A nanobody against rice germin-like protein 8-14

The surface considered here on germin-like protein 8-14, from Oryza sativa subsp. japonica, consists of several loops and a short stretch of strand. It offers a binder nonpolar side chains, polar groups and exposed backbone.

Target sequence: LTQDFCVADLTCSDTPAGYPCKASVGAGDFAYHGLAAAGNTSNLIKAAVTPAFVGQFPGVNGLGISAARLDIAVGGVVPLHTHPAASELLFVTQGTVAAGFITSSSNTVYTRTLYAGDIMVFPQGLLHYQYNAGQSAAVALVAFSGPNPGLQITDYALFANNLPSAIVEKVTFLDDAQVKKLKSVLGGSG

Starting binder, a 122-residue nanobody (VHH): AVQLQASGGGFVQPGGSLRLSCAASGFTSGLYTTGWFRQAPGKEREFVSYIDFYWGYSYYEDSVKGRFTISRDNSKNTVYLQMNSLRAEDTATYYCAAKTSDGASRSSYNYWGQGTQVTVSS

Co-folded model of the target and the binder:
């Protein structure tokens, strides 16, 4: 930015360079209360990611940061995924989180069990995951090195679209029964 | 071709409830963001709510927060907007829209359904 801020004008289209700036701003544009409440973890993955990306928190537009709240119930998981547009910093505020990422240069797995007060980084573009390794609800704050980190979830990319089952089998070495079972669970076709 | 069908509109008295439905077909992915918009006569179309498929996040404009609930039934490929405690200012044509990208932008929706009328009047 060439000035102190550019609060997003969400009535405009997003661009690769960010949202256009609002003409008028107030103090409320620079604070966001939407992460105060727990996300709903009554779902397939037993986890919730509550975003404070530029679309929820217009004040972060152009500042090179955004945030989210992560809630993981006992037995819950944030499945293997990547953020194409940001690195991620995770700070555990409650409970126990097991997390890891996989390098692109050597396919090396780095894992850690994190307790309240611990932090971990996930480099931009790398496959990573978090899951609840404890016996009570886990909560974390997540910061990103951009206004919206983007998202690609490995299981959804393979099984939650119409990529033909024959292609999935060819590129993963899974058999047809396995692929069709996972498509049934995740809403895929083909 | 992607098609969205909004339904469930009608007449209701203030304080009443309606549930709108948005049935989708023709998507190549089970992963798409669905949003609800509304337009009162003589006014610009305004954003109401969306549901993100990836993490199950639901977002609401302040004017409807606490009164409206968006939900998804994956087995029927249908998104619902439960509208409670309806007020005269909720009177509008309601449109459902979808996009295949993640994102909070309220202006990047590529697929639109026909509207369904909601009238809140005594």
């Amino acid at each position: 930015l060439t000035q102190d801020f550019c609060v997003a004008d969400l009535t405009c289209s997003d661009t690769p360079a960010g949202y256009p700036c609002k003409a008028s701003v107030g103090a409320g544009d620079f604070a966001y209360h939407g992460l105060a409440a727990a996300g709903n973890t009554s779902n397939l993955i037993k986890a919730a990611v509550t975003p404070a990306f530029v679309g929820q928190f217009p004040g972060v537009n152009g500042l090179g940061i955004s945030a989210a709240r992560l809630d993981i119930a006992v037995g819950g998981v944030v499945p293997l995924h990547t953020h194409p547009a940001a690195s991620e910093l995770l700070f555990v505020t409650q409970g126990t989180v097991a997390a890891g990422f996989i390098t692109s240069s050597s396919n090396t797995v780095y894992t850690r069990t994190l307790y309240a007060g611990d932090i971990m980084v996930f480099p931009q573009g790398l496959l990573h995951y978090q899951y609840n390794a404890g016996q009570s609800a886990a909560v974390a704050l997540v910061a990103f090195s951009g206004p919206n980190p983007g998202l690609q979830i490995t299981d959804y990319a393979l099984f939650a679209n119409n990529l033909p089952s024959a292609i999935v089998e060819k590129v993963t070495f899974l058999d047809d029964a396995q692929v069709k079972k996972l498509k049934s669970v995740l809403g895929g076709s083909g | 071709a992607v098609q969205l069908q909004a339904s469930g509109g009608g007449f209701v008295q203030p304080g009443g409830s309606l549930r709108l439905s948005c049935a989708a077909s023709g998507f190549t992915s089970g992963l798409y963001t669905t949003g609800w918009f509304r337009q009162a006569p003589g006014k610009e179309r305004e954003f109401v709510s969306y549901i993100d498929f990836y993490w199950g996040y639901s977002y609401y404009e302040d004017s409807v927060k606490g009164r409206f609930t968006i939900s998804r039934d994956n087995s029927k490929n249908t998104v619902y907007l439960q509208m409670n405690s309806l007020r005269a200012e909720d009177t509008a044509t309601y449109y459902c829209a979808a996009k295949t990208s993640d994102g909070a932008s309220r202006s990047s929706y590529n697929y639109w359904g026909q509207g369904t009328q909601v009238t809140v009047s005594s």

All structures and binding effects described here are computed, not measured. Numbering is sequential along each chain, without an antibody scheme. Substitutions are always in the binder, within its antigen-binding loops, CDR1 to CDR3. Each variant is compared with the parent sequence, meaning the best design so far.

Problem: A colleague expects p.Ser101Thr/p.Arg106Tyr to bind more poorly than the parent sequence. Does the prediction agree?

Solution: No, predicted binding is comparable. In CDR3, threonine adds a methyl group and tyrosine replaces a positive charge with an aromatic ring. Neither the starting binder nor this variant can be placed reliably on the target, so there are no contacts to compare. The parent sequence stays.

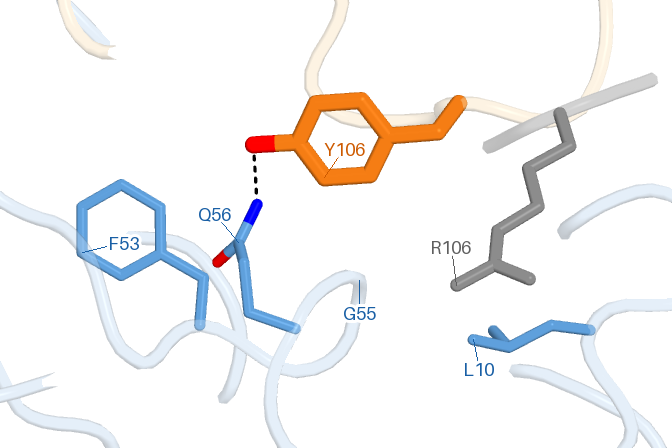
The p.Arg106Tyr site, with the old side chain in gray, the new one in orange, and target Leu10, Phe53, Gly55 and Gln56 in blue. The close-ups each come from a single predicted structure, whose polar contacts are dashed; the description keeps to bonds found in a majority of the models.

Problem: What is p.Ala104Pro/p.Arg106Tyr likely to do to binding?

Solution: Likely nothing, according to the prediction. Proline restricts the CDR3 backbone, which can help if it favors a shape that fits, but the binder still has no dependable position on the target. Neither substitution is kept.

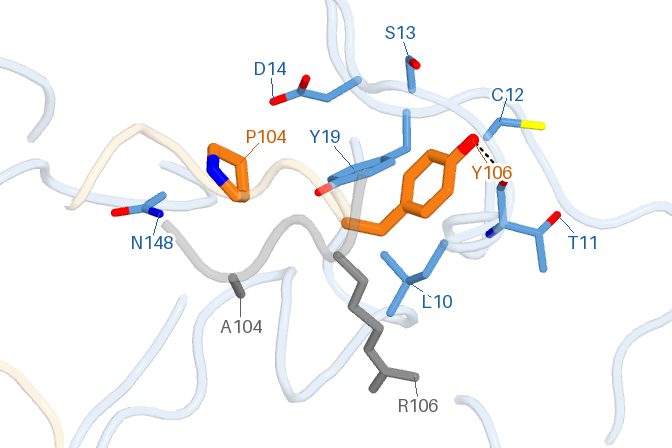
The p.Ala104Pro/p.Arg106Tyr sites with target Leu10 through Asp14, Tyr19 and Asn148.

Problem: Is p.Gly103Leu/p.Ala104Gln predicted to be a stronger binder than the parent sequence?

Solution: No, probably weaker, and it is set aside. Two small CDR3 residues become bulkier, which might crowd or stiffen the loop, although no trustworthy contacts are available to support that idea.

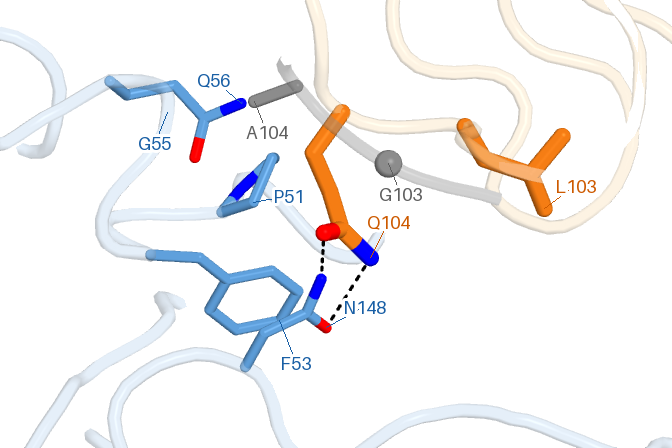
The p.Gly103Leu/p.Ala104Gln sites with target Pro51, Phe53, Gly55, Gln56 and Asn148.

Problem: Suppose the binder receives p.Tyr50Leu/p.Tyr57Lys. Would that be an upgrade?

Solution: No, a predicted downgrade. CDR2 loses two aromatic rings with their hydroxyls and gains a positive charge. The binding geometry is uncertain before and after, so the cause remains open. Both tyrosines stay.

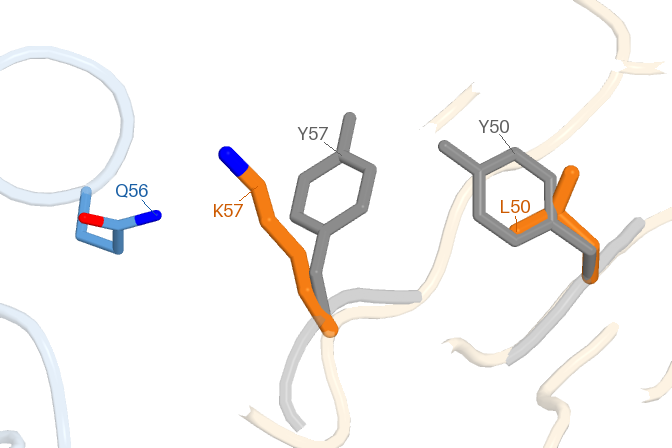
The p.Tyr50Leu/p.Tyr57Lys sites with target Gln56, the old binder overlaid on the new pose.

Problem: Choose one label for p.Tyr50Pro/p.Arg106Ser: beneficial, detrimental or neutral.

Solution: Detrimental, as modelled, so the parent sequence stands. Proline lacks a backbone amide hydrogen and may disturb the structure at the start of CDR2. Without a reliable complex, however, losing the CDR3 arginine is also a possible cause.

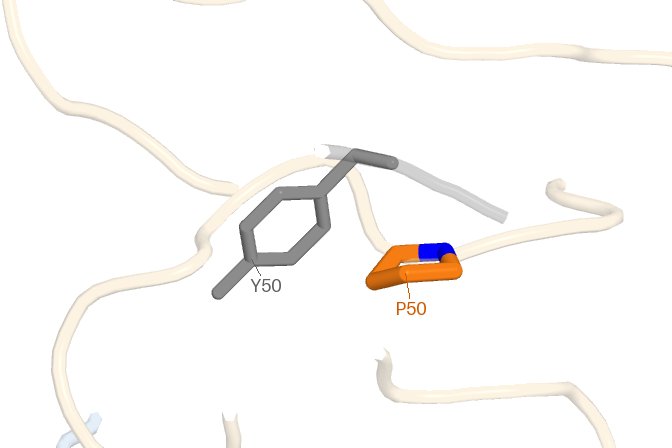
The p.Tyr50Pro site, the old binder overlaid on the new pose, with no target residue near enough to draw.

Problem: Does p.Thr33Ser/p.Gly103Ser make this binder stickier to the target?

Solution: Yes, it is predicted to be far stickier, and it becomes the parent sequence. The binder now takes up a defined position, with Ser103 in CDR3 hydrogen bonding to target Asp14. A small hydroxyl side chain is a natural partner for a carboxylate. Binder Ser33 in CDR1 makes no lasting target contact but could influence loop shape, so the gain belongs to the pair.

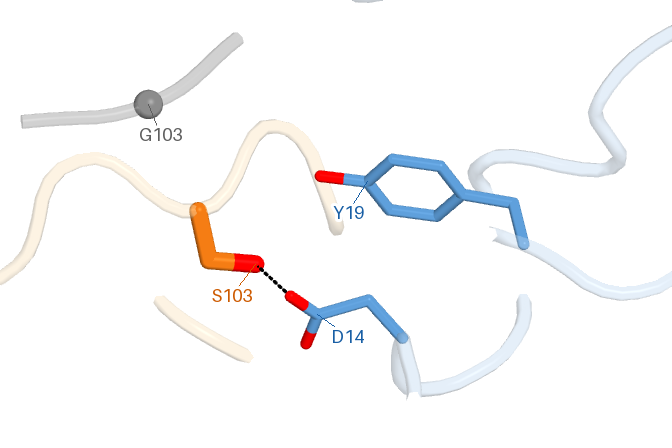
The p.Gly103Ser site with target Asp14 and Tyr19, the old binder overlaid on the new pose.

Problem: A colleague thinks p.Ser101Thr/p.Arg106Tyr weakens binding in this new parent sequence. Is that the prediction?

Solution: Yes, predicted binding is probably weaker, and the pair is dropped. Binder position 101 has no consistent partner either way. Like the arginine, Tyr106 forms a backbone-to-backbone hydrogen bond with target Leu10 and rests against target Thr11, and it adds packing against that leucine. New hydrogen bonds also join binder Thr28, Tyr54 and Lys65 to target Asn162, Ile153 and His33, respectively. These added contacts do not explain a decline.

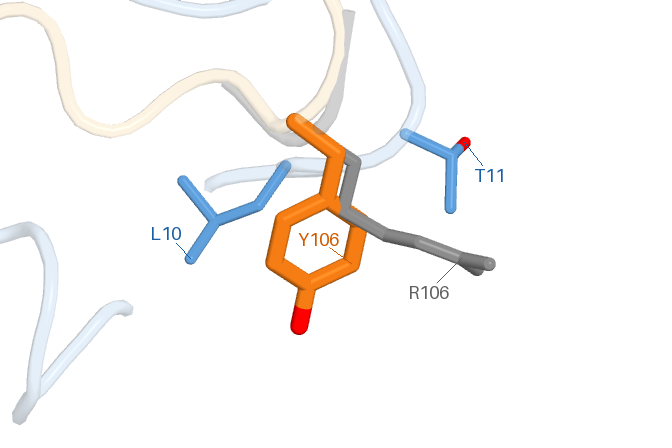
The p.Arg106Tyr site with target Leu10 and Thr11.

Problem: What effect is p.Tyr54Leu/p.Arg106Tyr likely to have?

Solution: It is predicted to enhance binding, and both substitutions are carried forward. In CDR2, Tyr54 lies against target Leu151 and Tyr156, whereas Leu54 meets only Leu151, a compact nonpolar pairing. Binder Tyr106 again preserves the arginine's contacts and adds packing against target Leu10. Either new side chain may suit its neighboring leucine better, but their effects are not isolated.

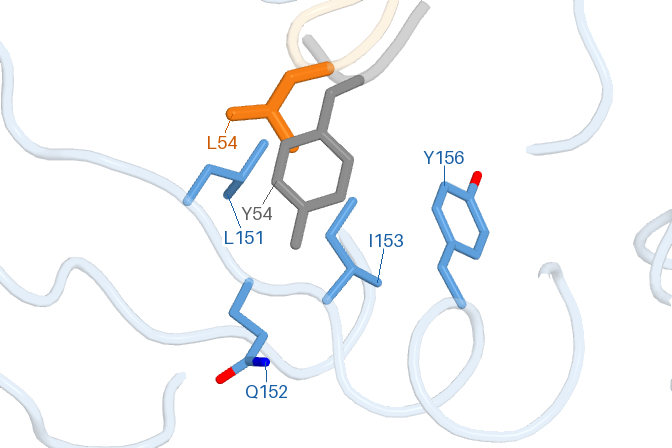
The p.Tyr54Leu site with target Leu151, Gln152, Ile153 and Tyr156.

Problem: Is p.Thr28Ile/p.Ser107Arg a stronger binder than the parent sequence?

Solution: Yes, it is computed to be stronger and takes over as the parent sequence. Binder Ser107 hydrogen bonds to target Ser13. Arg107 instead bonds to the backbone of target Thr11 and lies along target Cys12 and Ser13, so its length plausibly lets it engage more of this loop. Binder position 28 in CDR1 has no persistent contact before or after, though an indirect contribution is possible.

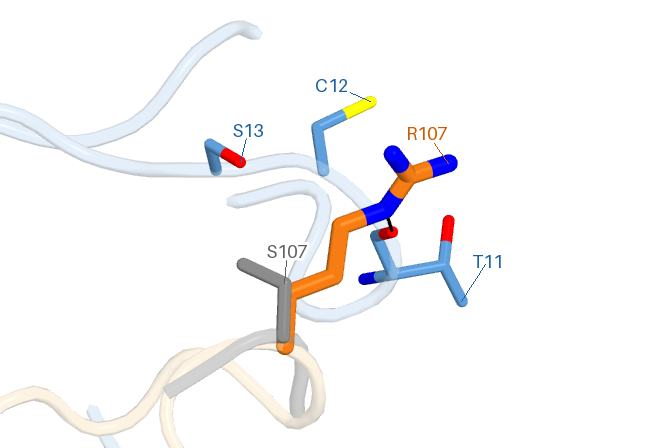
The p.Ser107Arg site with target Thr11, Cys12 and Ser13.

Problem: Suppose p.Trp55Ile/p.Ala104Leu is swapped in. Is that an upgrade?

Solution: No, a large predicted downgrade, and it is discarded. In the parent sequence, Trp55 of CDR2 nestles among target Val49, Phe53, His83, Pro149, Gly150 and Leu151. Binder Ala104 touches target Tyr19 and hydrogen bonds to it through its own backbone. The variant can no longer be placed with confidence. Isoleucine probably cannot cover the broad, mostly nonpolar patch as an indole ring does, and leucine may crowd the target tyrosine.

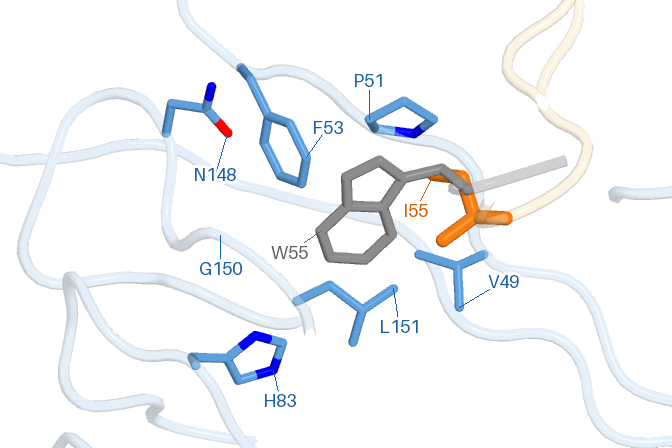
The p.Trp55Ile site with target residues including Val49, Phe53, His83 and Leu151.

Problem: Is p.Leu54Tyr/p.Ala104Pro beneficial, detrimental or neutral?

Solution: Strongly detrimental in the prediction, so neither substitution is kept. The restored Tyr54 still touches target Leu151 and adds a hydrogen bond to its backbone. Binder Pro104 meets target Leu10, Tyr19 and Gly55 but loses alanine's backbone bond to Tyr19. Nearby, binder Tyr106 loses its packing against target Thr11, and binder Arg107 its hydrogen bond there. Proline may bend CDR3 out of fit, although the tyrosine could share the blame.

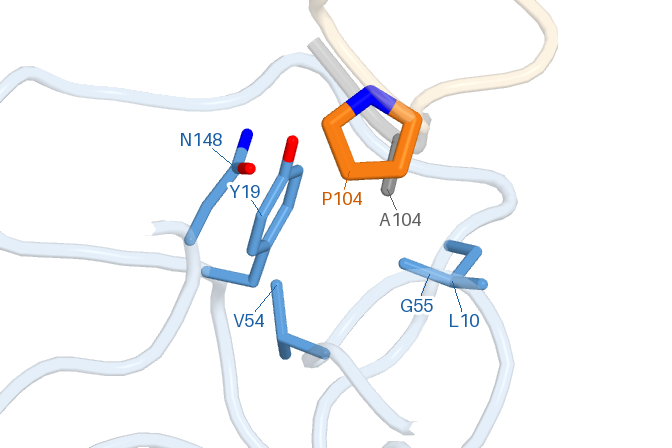
The p.Ala104Pro site with target Leu10, Tyr19, Val54, Gly55 and Asn148.

Problem: Does p.Tyr57Val/p.Tyr106Trp make the binder stickier?

Solution: No, it is modelled as less sticky, and the parent sequence stays. Binder Tyr57 spans target Thr50, Pro51 and Gln56, while the shorter valine reaches only Pro51. Binder Trp106 retains the contacts of the tyrosine it replaces. Elsewhere, binder Trp55 trades target His83 for Pro51, and binder Tyr59 and Ser105 gain contacts with target Gln56 and Ser13, respectively. Reduced coverage of the target strand is a plausible, unproven cause.

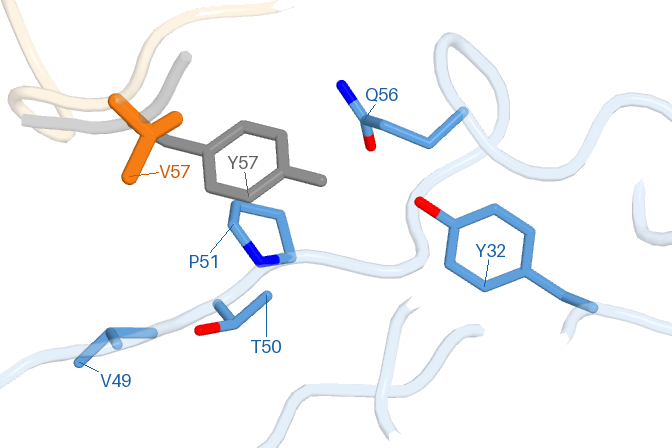
The p.Tyr57Val site with target Tyr32, Val49, Thr50, Pro51 and Gln56.

Problem: Is it true, as a colleague suggests, that p.Asp102His/p.Ser103Asp is expected to bind more poorly?

Solution: Yes, predicted binding is weaker, and the variant is dropped. Binder position 102 only grazes target Asn148 in either form. Asp103 replaces serine's bond to target Asp14 with bonds to that residue's backbone and to target Tyr19. It also presses against Asp14, where like charges may repel. Binder Ser105 gains a bond to the backbone of target Leu10, but binder Ala104 and Tyr106 lose their packing, suggesting a less snug loop.

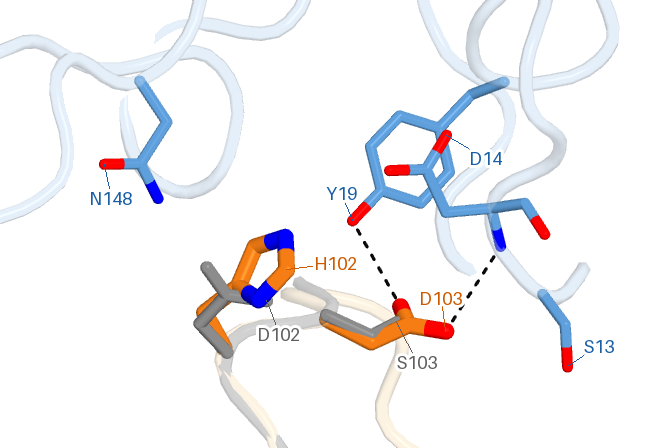
The p.Asp102His/p.Ser103Asp sites with target Ser13, Asp14, Tyr19 and Asn148.

Problem: What is p.Ser105Thr/p.Tyr106Trp likely to do to binding?

Solution: It is predicted to diminish binding and is not adopted. Thr105 keeps serine's hydrogen bond to the backbone of target Cys12, adds one to that of target Leu10, and touches target Asp14. Binder Asp102 also gains a bond to target Asn148. Trp106 holds its backbone bond and its contact with target Thr11 but stops packing against Leu10. The larger residues may fit less comfortably, though the contacts leave the reason unclear.

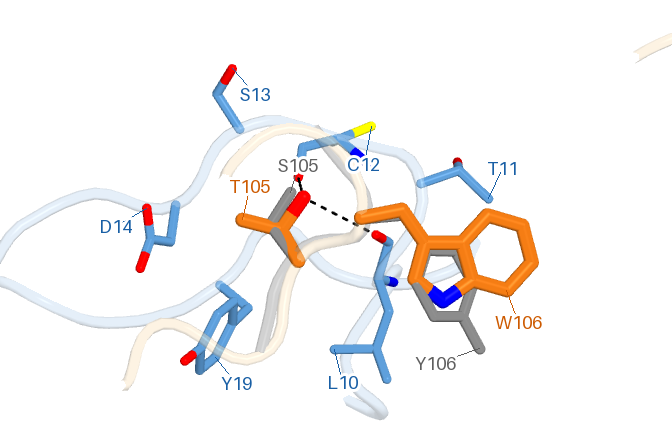
The p.Ser105Thr/p.Tyr106Trp sites with target Leu10 through Asp14 and Tyr19.

Problem: Is p.Ser103Arg/p.Ser105Val a stronger binder than the parent sequence?

Solution: No, it is predicted to be far weaker, with no dependable binding geometry. The two serines hydrogen bond to target Asp14 and the backbone of target Cys12. Valine has no hydroxyl to offer, and arginine, despite a charge that complements aspartate, may be too long for this spot. Both serines stay.

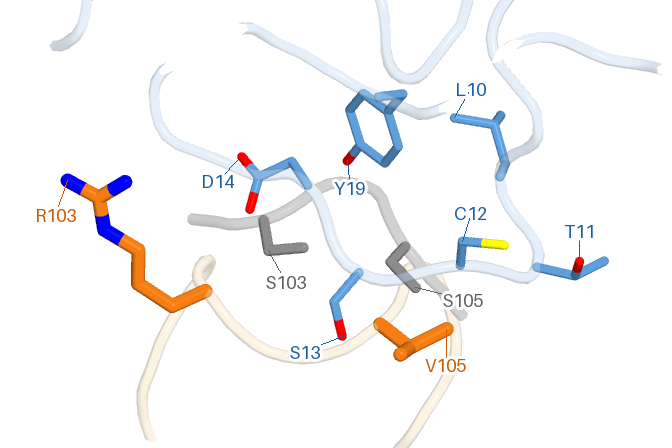
The p.Ser103Arg/p.Ser105Val sites with target Leu10 through Asp14 and Tyr19.

Problem: Would swapping in p.Tyr57Leu/p.Tyr106Asp be an upgrade?

Solution: No, the computed result is a large downgrade, and the parent sequence stands. The variant has no well-defined place on the target. It removes one ring from target Thr50, Pro51 and Gln56 and another from target Leu10 and Thr11. Leucine lacks tyrosine's flat face and aspartate brings charge near a nonpolar side chain, so both CDR2 and CDR3 may suffer.

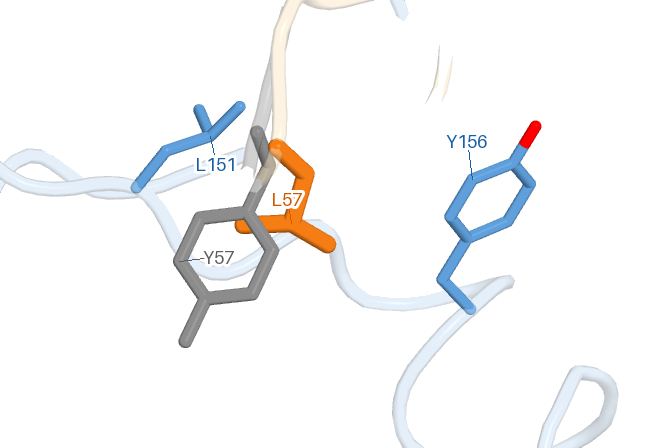
The p.Tyr57Leu site with target Leu151 and Tyr156, the old binder overlaid on the new pose.

Problem: Does p.Gly56Ile/p.Ser108Ala make the binder stickier?

Solution: Yes, it is predicted to be stickier, and both substitutions are kept. Neither position touches the target consistently before or after, so direct contacts do not explain the gain. Ile56 sits between binder Trp55 and Tyr57, and Ala108 follows binder Arg107, so either might help position those neighbors.

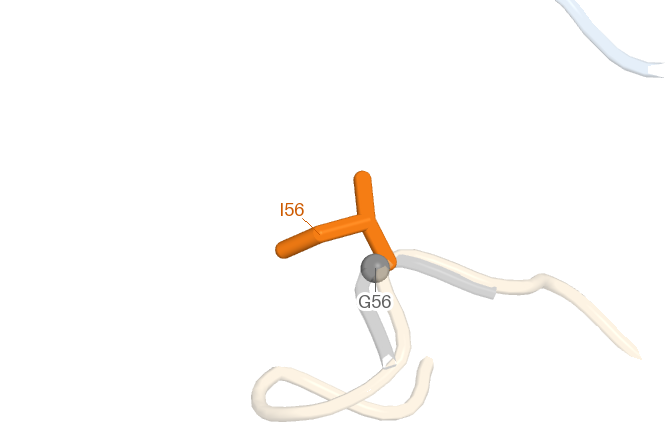
The p.Gly56Ile site, with no target residue near enough to draw.

This last variant is the best overall. It is predicted to bind far better than the starting design, with moderate confidence in its modelled interface. It carries p.Thr28Ile/p.Thr33Ser/p.Tyr54Leu/p.Gly56Ile/p.Gly103Ser/p.Arg106Tyr/p.Ser107Arg/p.Ser108Ala.

Final sequence: AVQLQASGGGFVQPGGSLRLSCAASGFISGLYSTGWFRQAPGKEREFVSYIDFLWIYSYYEDSVKGRFTISRDNSKNTVYLQMNSLRAEDTATYYCAAKTSDSASYRAYNYWGQGTQVTVSS

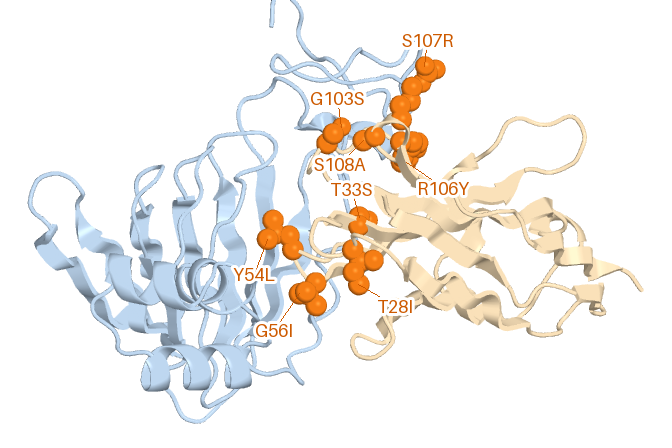
The final complex, with the target in pale blue, the binder in pale orange, and side chains that differ from the start as orange spheres.

The predictions favor a binder with two contact regions. CDR2 supplies broad aromatic and nonpolar surfaces: Trp55 covers the patch around target Phe53 and Leu151, Leu54 touches that same leucine, and Tyr57 lies across target Thr50, Pro51 and Gln56 while hydrogen bonding to target Tyr32. Binder Tyr50 and Tyr59 also engage target Gln56.

In CDR3, the predictions favor small residues followed by larger ones. Ser103 bonds to target Asp14, Ala104 fits against target Tyr19, and Ser105, Tyr106 and Arg107 hydrogen bond along the backbone of target Leu10 through Cys12.

Because the substitutions come in pairs, preferences at single positions remain inferences. The predictions argue against removing the binder's rings at 50, 55 and 57, adding bulk or charge at 103 through 105, and placing proline at 104 or tryptophan or aspartate at 106. They favor preserving the fit of both loops over simply adding hydrogen bonds.